# Side-chain choices in a minibinder for carboxymethylenebutenolidase

The target is a bacterial carboxymethylenebutenolidase.

Target sequence: MTSEDLRRRRLEVLEAHFQSEVDHDWDECLGTFHDVPRYEIVPTGKIHEGRDAVRAYHVGQRDAFPDQHHEHVRIHVADDDTIVTEFDLVGTNTGPFMGLAATGRAFRVPVVAIFSFEGDRITNERVYLDVASLVRQIGRTELLPLIGVENFAAAEMR

Starting binder: SPNVTEEEVERKARELFKKFSGIPPDQEEFDEKELRAFLEFKGKVLDAFGGDLNKVMAFLEKNLQ

The two are predicted to dock like this:
């Protein structure tokens, strides 16, 4: 397989990955990952490792925001098995979030998601987004102390 | 307090959950939906502080009047 062919296949994998998230097709989503996927939410310091943990994360997000989707996607192919994506993440809080009832409010936040590949499978997804902004937009400012610096500092001390 | 117990955390977490969820403070029992939601809320709070009950209690107390 040429490097150009591999690049094309990786872009197809990413397209399938994004679409599977919109469709809530978690078997398809996990099928785009390597056998032991890693999914990192950088602002919270949370790392979801393994198929069960990654599935649980996605299910929880879609329970809270069933219409969550990506807008204005831009893709930057790097030369070290890395593809960087930028998009707006959009959703509406119509289900429970962190145990609290839906607020009915929408959010829109810019995201950078960095995908690492081995062959045509994703080994790691690192996500950068303003989680505090998301929480504020859905009207749940009481949750702000549960995210951000305190969680990051606690993780380092353990 | 260095001797914060899980039971003390439970009581304060229930109180705060009711406040955040708009549940009357004098409601003694949760129905099935409320209980499931409460357990998720408590779990997220514990996880946010790495299970450190002193930090959890400080958060709970600060958010209650």
């Amino acid at each position: 397989m040429t490097s150009e062919d591999l690049r094309r296949r990786r872009l197809e994998v990413l397209e399938a990955h994004f679409q599977s998230e919109v469709d809530h097709d978690w078997d398809e989503c996990l099928g785009t990952f390597h056998d032991v996927p890693r999914y990192e939410i950088v602002p919270t310091g949370k790392i979801h490792e393994g198929r069960d943990a990654v599935r649980a994360y996605h299910v929880g997000q879609r329970d809270a925001f069933p219409d969550q989707h990506h807008e204005h996607v831009r893709i930057h192919v790097a030369d070290d098995d890395t593809i960087v994506t930028e998009f707006d993440l959009v959703g509406t809080n119509t289900g429970p979030f962190m145990g609290l009832a839906a607020t009915g409010r929408a959010f829109r936040v810019p995201v950078v998601a960095i995908f690492s590949f081995e062959g045509d499978r994703i080994t790691n997804e690192r996500v950068y987004l303003d989680v505090a902004s998301l929480v504020r937009q859905i009207g749940r400012t009481e949750l702000l102390p549960l995210i951000g610096v305190e969680n990051f500092a606690a993780a380092e001390m353990r | 307090s260095p001797n914060v117990t899980e039971e003390e955390v439970e009581r304060k977490a229930r109180e705060l959950f009711k406040k955040f969820s708009g549940i009357p403070p004098d409601q003694e029992e949760f129905d099935e939906k409320e209980l499931r939601a409460f357990l998720e809320f408590k779990g997220k709070v514990l996880d946010a502080f790495g299970g450190d009950l002193n930090k959890v209690m400080a958060f709970l107390e600060k958010n209650l009047q």

Nothing here has been measured: every structure and every effect on binding is a computed prediction.

## Contacts from the binder's three helices

With F20L, would the binder hold the target more firmly? Yes, a firmer hold is predicted. In the binder's first helix, F20 rests against target L100 and E142 and makes a backbone hydrogen bond to target R140. L20 keeps all of these, so the contacts alone do not explain the gain; leucine may simply fit better than a broad ring. This variant becomes the template, the best design so far, on which further mutations are made.

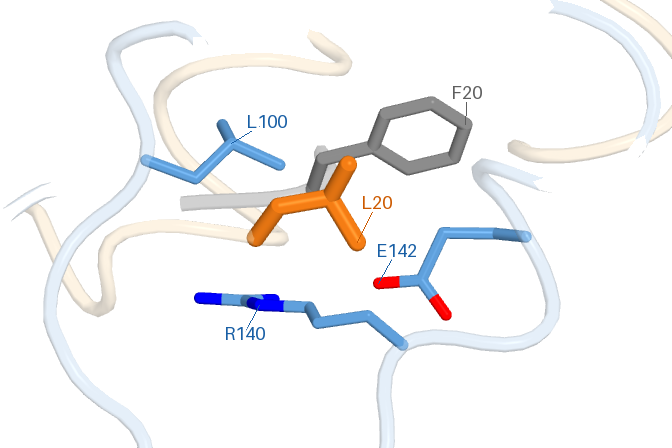
F20L, with the old side chain in gray, the new one in orange, and target L100, R140 and E142 in blue. In every panel, a dashed line is a polar contact in that particular model; a bond that most other predictions lack is treated as absent in the text.

Is binding impaired by A48K/F59Q? Yes, it is predicted to be impaired. Binder A48, in the second helix, touches target L146, while F59, in the third, lies against target P145 and L146. Neither replacement keeps a steady contact, and the binder sits differently. Charged or polar groups probably suit this nonpolar patch poorly, though the two effects cannot be separated. Neither mutation is kept.

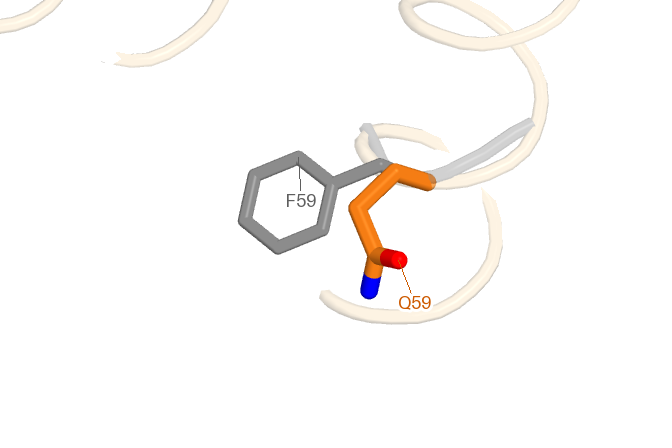
F59Q, with the old binder laid onto the new pose and no target residue near enough to draw.

What does A37N do to target engagement? It probably strengthens it. In the binder's second helix, A37 touches only target G99, whereas the longer asparagine also reaches P96 in the same loop. That wider coverage may account for the gain, which comes despite the loss of a salt bridge between binder D47 and target K46. A37N joins the template.

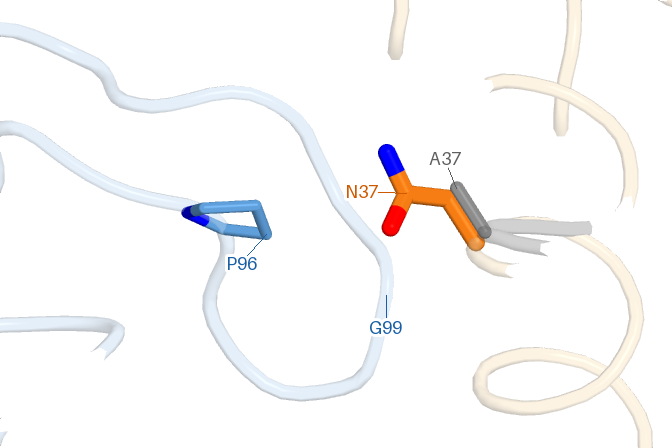
A37N beside target P96 and G99.

Would F59Y make the binder better? Probably, yes. Tyrosine preserves the ring's contacts with target P145 and L146 and adds a hydrogen bond to the backbone of target E142. Its hydroxyl is the only chemical difference, so the likely benefit is a polar anchor that costs no packing. F59Y is carried forward.

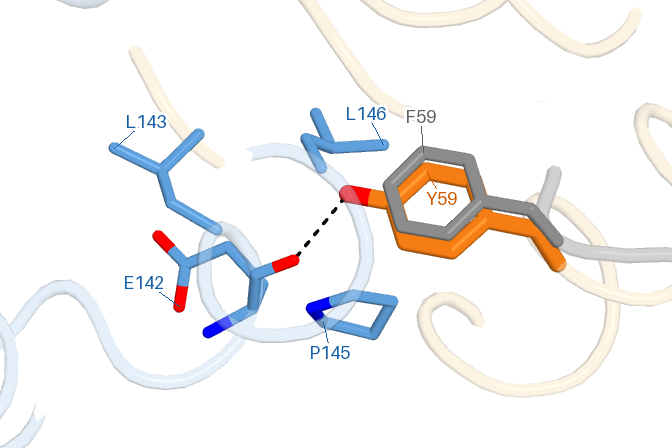
F59Y with target E142, L143, P145 and L146.

## Binder position 20, beside target L100 and E142

Would L20Y give a firmer grip on the target? No, the computed grip is less firm. Y20 retains leucine's contacts with target L100, E142 and R140. Elsewhere, binder Y59 loses its hydrogen bond to E142, while binder D47 regains its salt bridge to target K46. The bulky ring may shift the interface unfavorably. The template keeps L20.

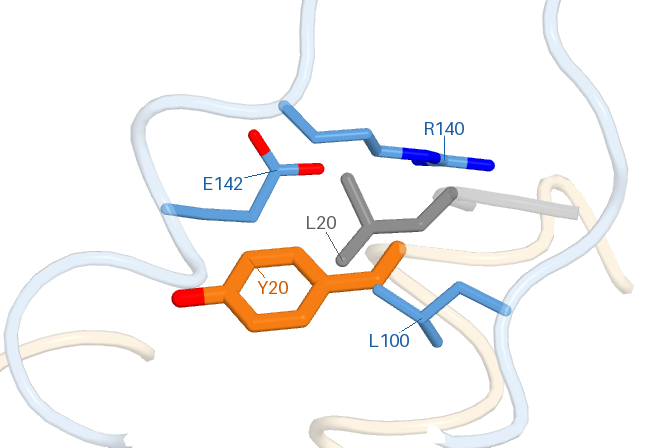
L20Y among target L100, R140 and E142.

Does L20H impair binding? Yes, according to the prediction. Histidine keeps the same three target partners and even adds a hydrogen bond to E142, so the contacts offer no clear reason. Shielding a polar ring from water may cost more than the bond returns. Leucine stays, having outranked three different rings.

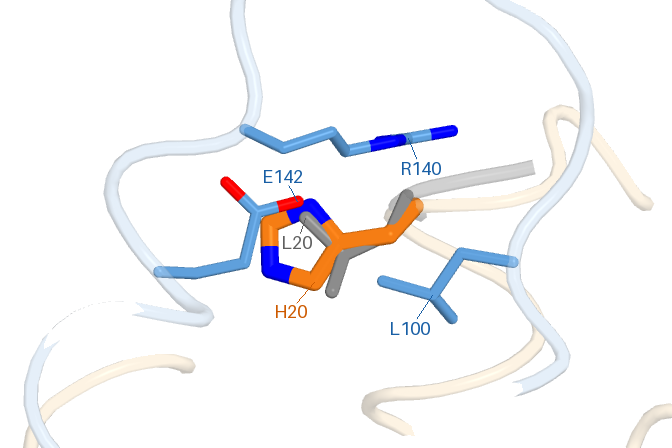
L20H among target L100, R140 and E142.

## The second helix, facing target L100 and L146

How does F41L affect target engagement? Much weaker engagement is expected. In the template, binder F41 lies against target L100. Leucine still touches it, but binder F17 loses L100 and binder N37 loses target P96. This suggests that the phenyl ring helps seat the surrounding interface in a way the smaller side chain cannot. F41 is retained.

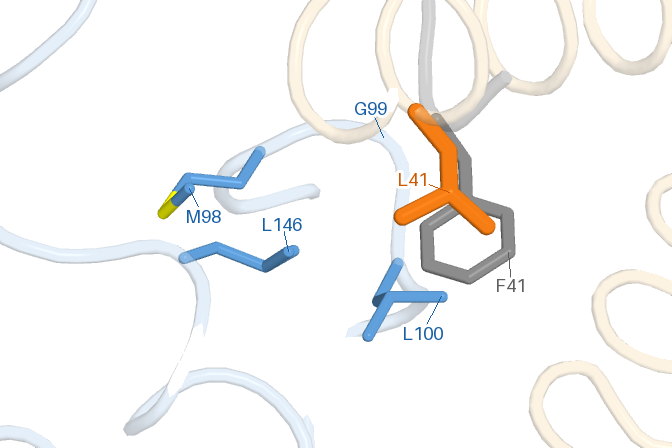
F41L with target M98, G99, L100 and L146.

Would A48I improve the binder? Probably not; it looks far worse. Alanine touches target L146, and isoleucine reaches both L146 and V149. The added contact does not explain the drop, but a bulky, branched side chain could crowd a spot where the two proteins approach closely. The template keeps A48.

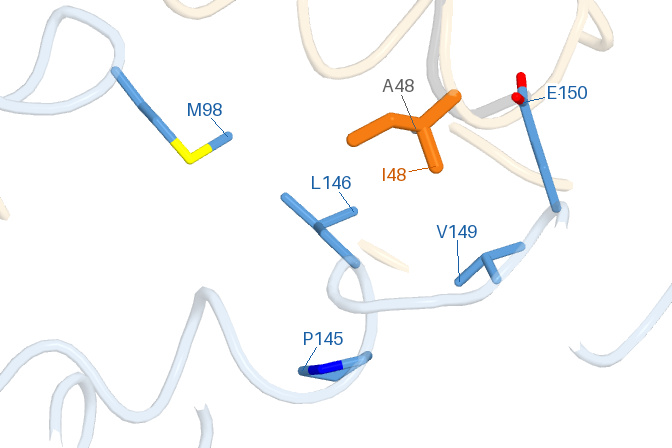
A48I near target M98, P145, L146, V149 and E150.

Would a binder carrying F41Y hold on more firmly? No, far less firmly in the model. Tyrosine keeps the contact with target L100 and adds one with G99, so no lost contact accounts for the result. Its hydroxyl may lack room or a partner here, whereas the same substitution at binder position 59 finds a backbone hydrogen bond. The mutation is dropped.

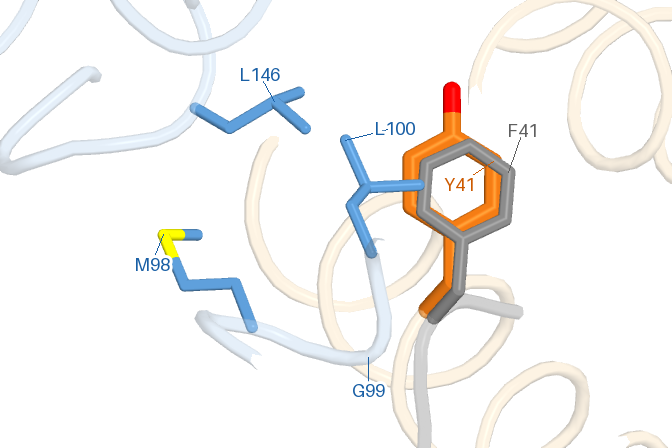
F41Y with target M98, G99, L100 and L146.

Is binding impaired by F41W/Y59I? Yes, severe impairment is predicted. In the template, F41 meets target L100, and Y59 meets target E142, P145 and L146. The variant cannot be placed reliably, so its contacts are unknown. Tryptophan may be too large, and isoleucine gives up both ring and hydroxyl, but neither can be blamed alone. The template is unchanged.

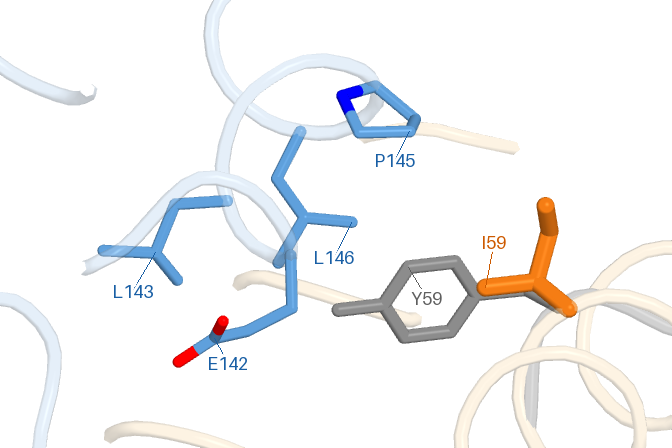
Y59I, with the variant laid onto the template's pose beside target E142, L143, P145 and L146.

## Around the target loop from P96 to A101

What follows for target engagement from S21N/K44H? Probably stronger engagement. Binder S21, in the first helix, only grazes target L100 and A101; asparagine settles against both and hydrogen-bonds to the A101 backbone. In the second helix, H44 touches target M98 just as lysine does. Binder F17 loses its contact with L100. Loops often leave backbone groups free to pair, making the new bond a plausible contributor, but neither mutation is tested alone. Both enter the template.

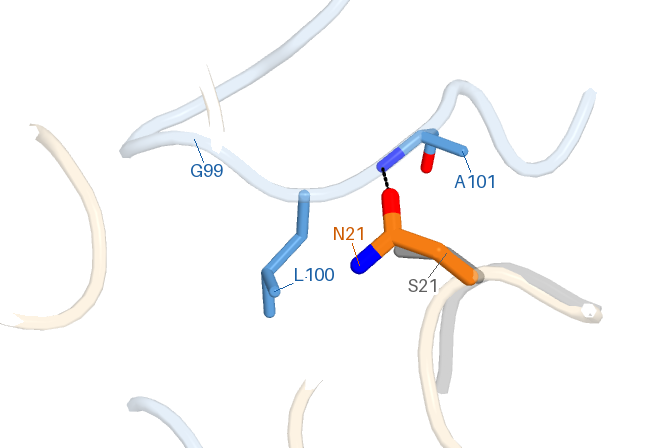
S21N beside target G99, L100 and A101.

With L20P, would the binder hold the target more firmly? No, a looser hold is expected. Proline gives up leucine's packing against target L100 and the backbone bond to R140, only brushing R140 and E142. Next door, binder N21 loses its L100 contact and its bond to A101, although binder Y59 gains packing against E142. Proline has no backbone NH and probably distorts this end of the helix. L20 remains.

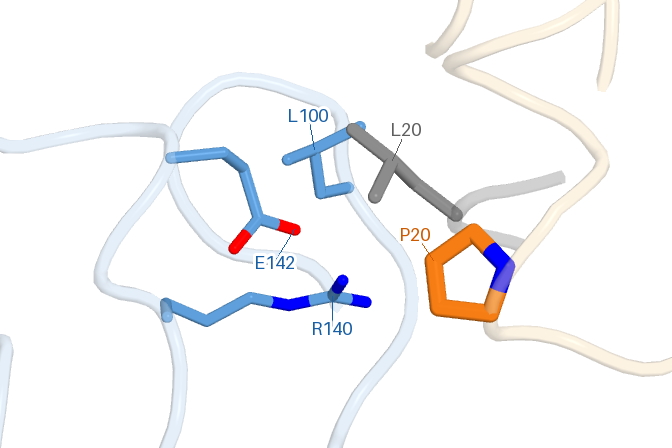
L20P near target L100, R140 and E142.

## The second helix, alongside target M98 and G99

Does N37W impair binding? No, predicted binding is preserved. In the current template, N37 touches only target G99, while tryptophan spreads across P96, G99 and A101. The extra contacts bring no evident benefit, perhaps because they are too shallow to bury much of the large ring. The template keeps N37.

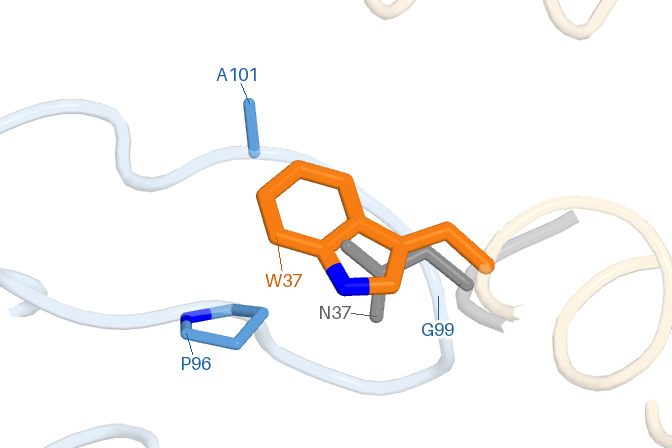
N37W beside target P96, G99 and A101.

What is the consequence of E40Y for target engagement? Probably weaker engagement. Binder E40 lies against target M98 and G99, both of which tyrosine hardly reaches. Despite its charged tip, glutamate has a flexible carbon stem that may follow the loop more closely than a rigid ring can. E40 stays.

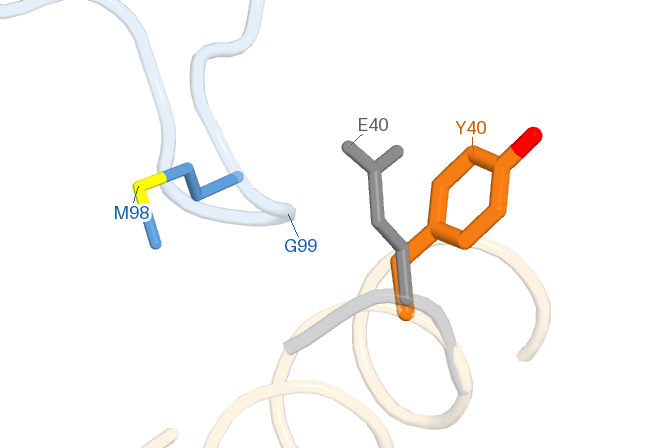
E40Y beside target M98 and G99.

Would F41S make the binder better? Probably not; it looks far worse. A small polar group replaces the ring that rests on target L100, and no dependable binding arrangement emerges. Taken with the leucine and tyrosine variants, this suggests that the site needs both the shape and the nonpolar character of phenylalanine. F41 is kept.

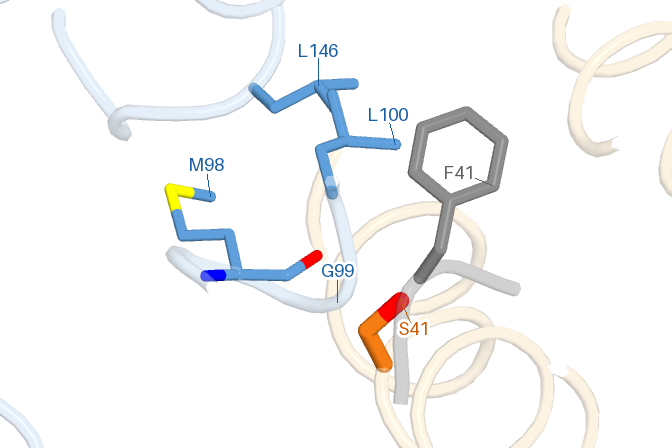
F41S, with the variant laid onto the template's pose beside target M98, G99, L100 and L146.

Would H44V/V45G tighten the binder's hold? No, the modelled hold is far weaker. In the template, H44 contacts target M98 and V45 contacts target L146, but the variant's placement is too uncertain to assign contacts. Valine shortens the reach at position 44, while glycine removes a nonpolar side chain and tends to loosen helices. Either or both could be responsible, and neither is adopted.

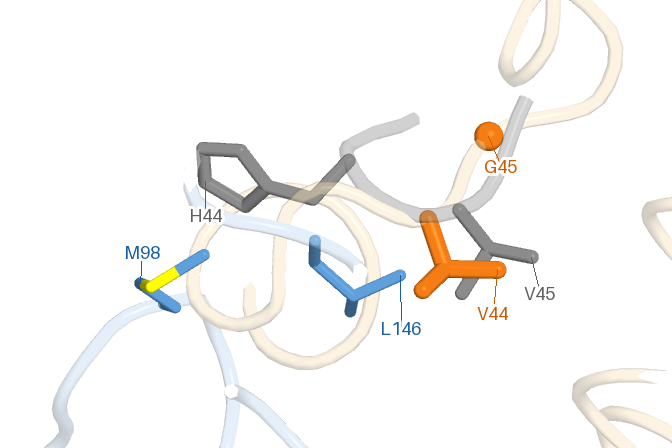
H44V/V45G, with the variant laid onto the template's pose beside target M98 and L146.

## The whole interface

The best design in the series carries F20L/S21N/A37N/K44H/F59Y. It ranks far above the start, and its interface is predicted with confidence.

Its sequence: SPNVTEEEVERKARELFKKLNGIPPDQEEFDEKELRNFLEFKGHVLDAFGGDLNKVMAYLEKNLQ

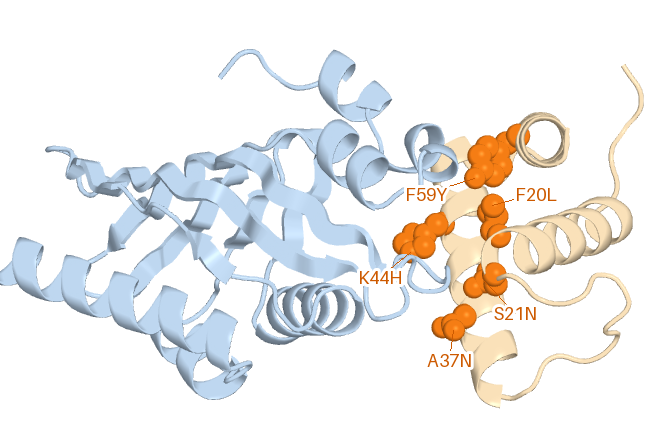
The final complex, with the target in pale blue, the binder in pale orange, and side chains that differ from the start as orange spheres.

The predictions favor a binder that spans two target surfaces: the loop from M98 to A101 and the helical patch of E142, P145 and L146. Nonpolar fit appears central. Against target L100, they favor phenylalanine at binder position 41 and leucine at 20. Against target L146, they favor a small alanine at 48, alongside binder V45, which is never varied alone.

Polar groups look most useful where they reach the target's backbone, as binder Y59 does at E142 and binder N21 does at A101. N21 is favored as a pair with H44, which joins the flexible E40 against target M98. At binder position 37, asparagine outranks alanine, and tryptophan offers nothing further.

The predictions argue against rings or proline at binder position 20, tyrosine at 40, isoleucine at 48 and every replacement tried at 41. They also disfavor the paired mutations that strip nonpolar side chains from around target L146. An added contact or hydrogen bond does not by itself mean stronger predicted binding.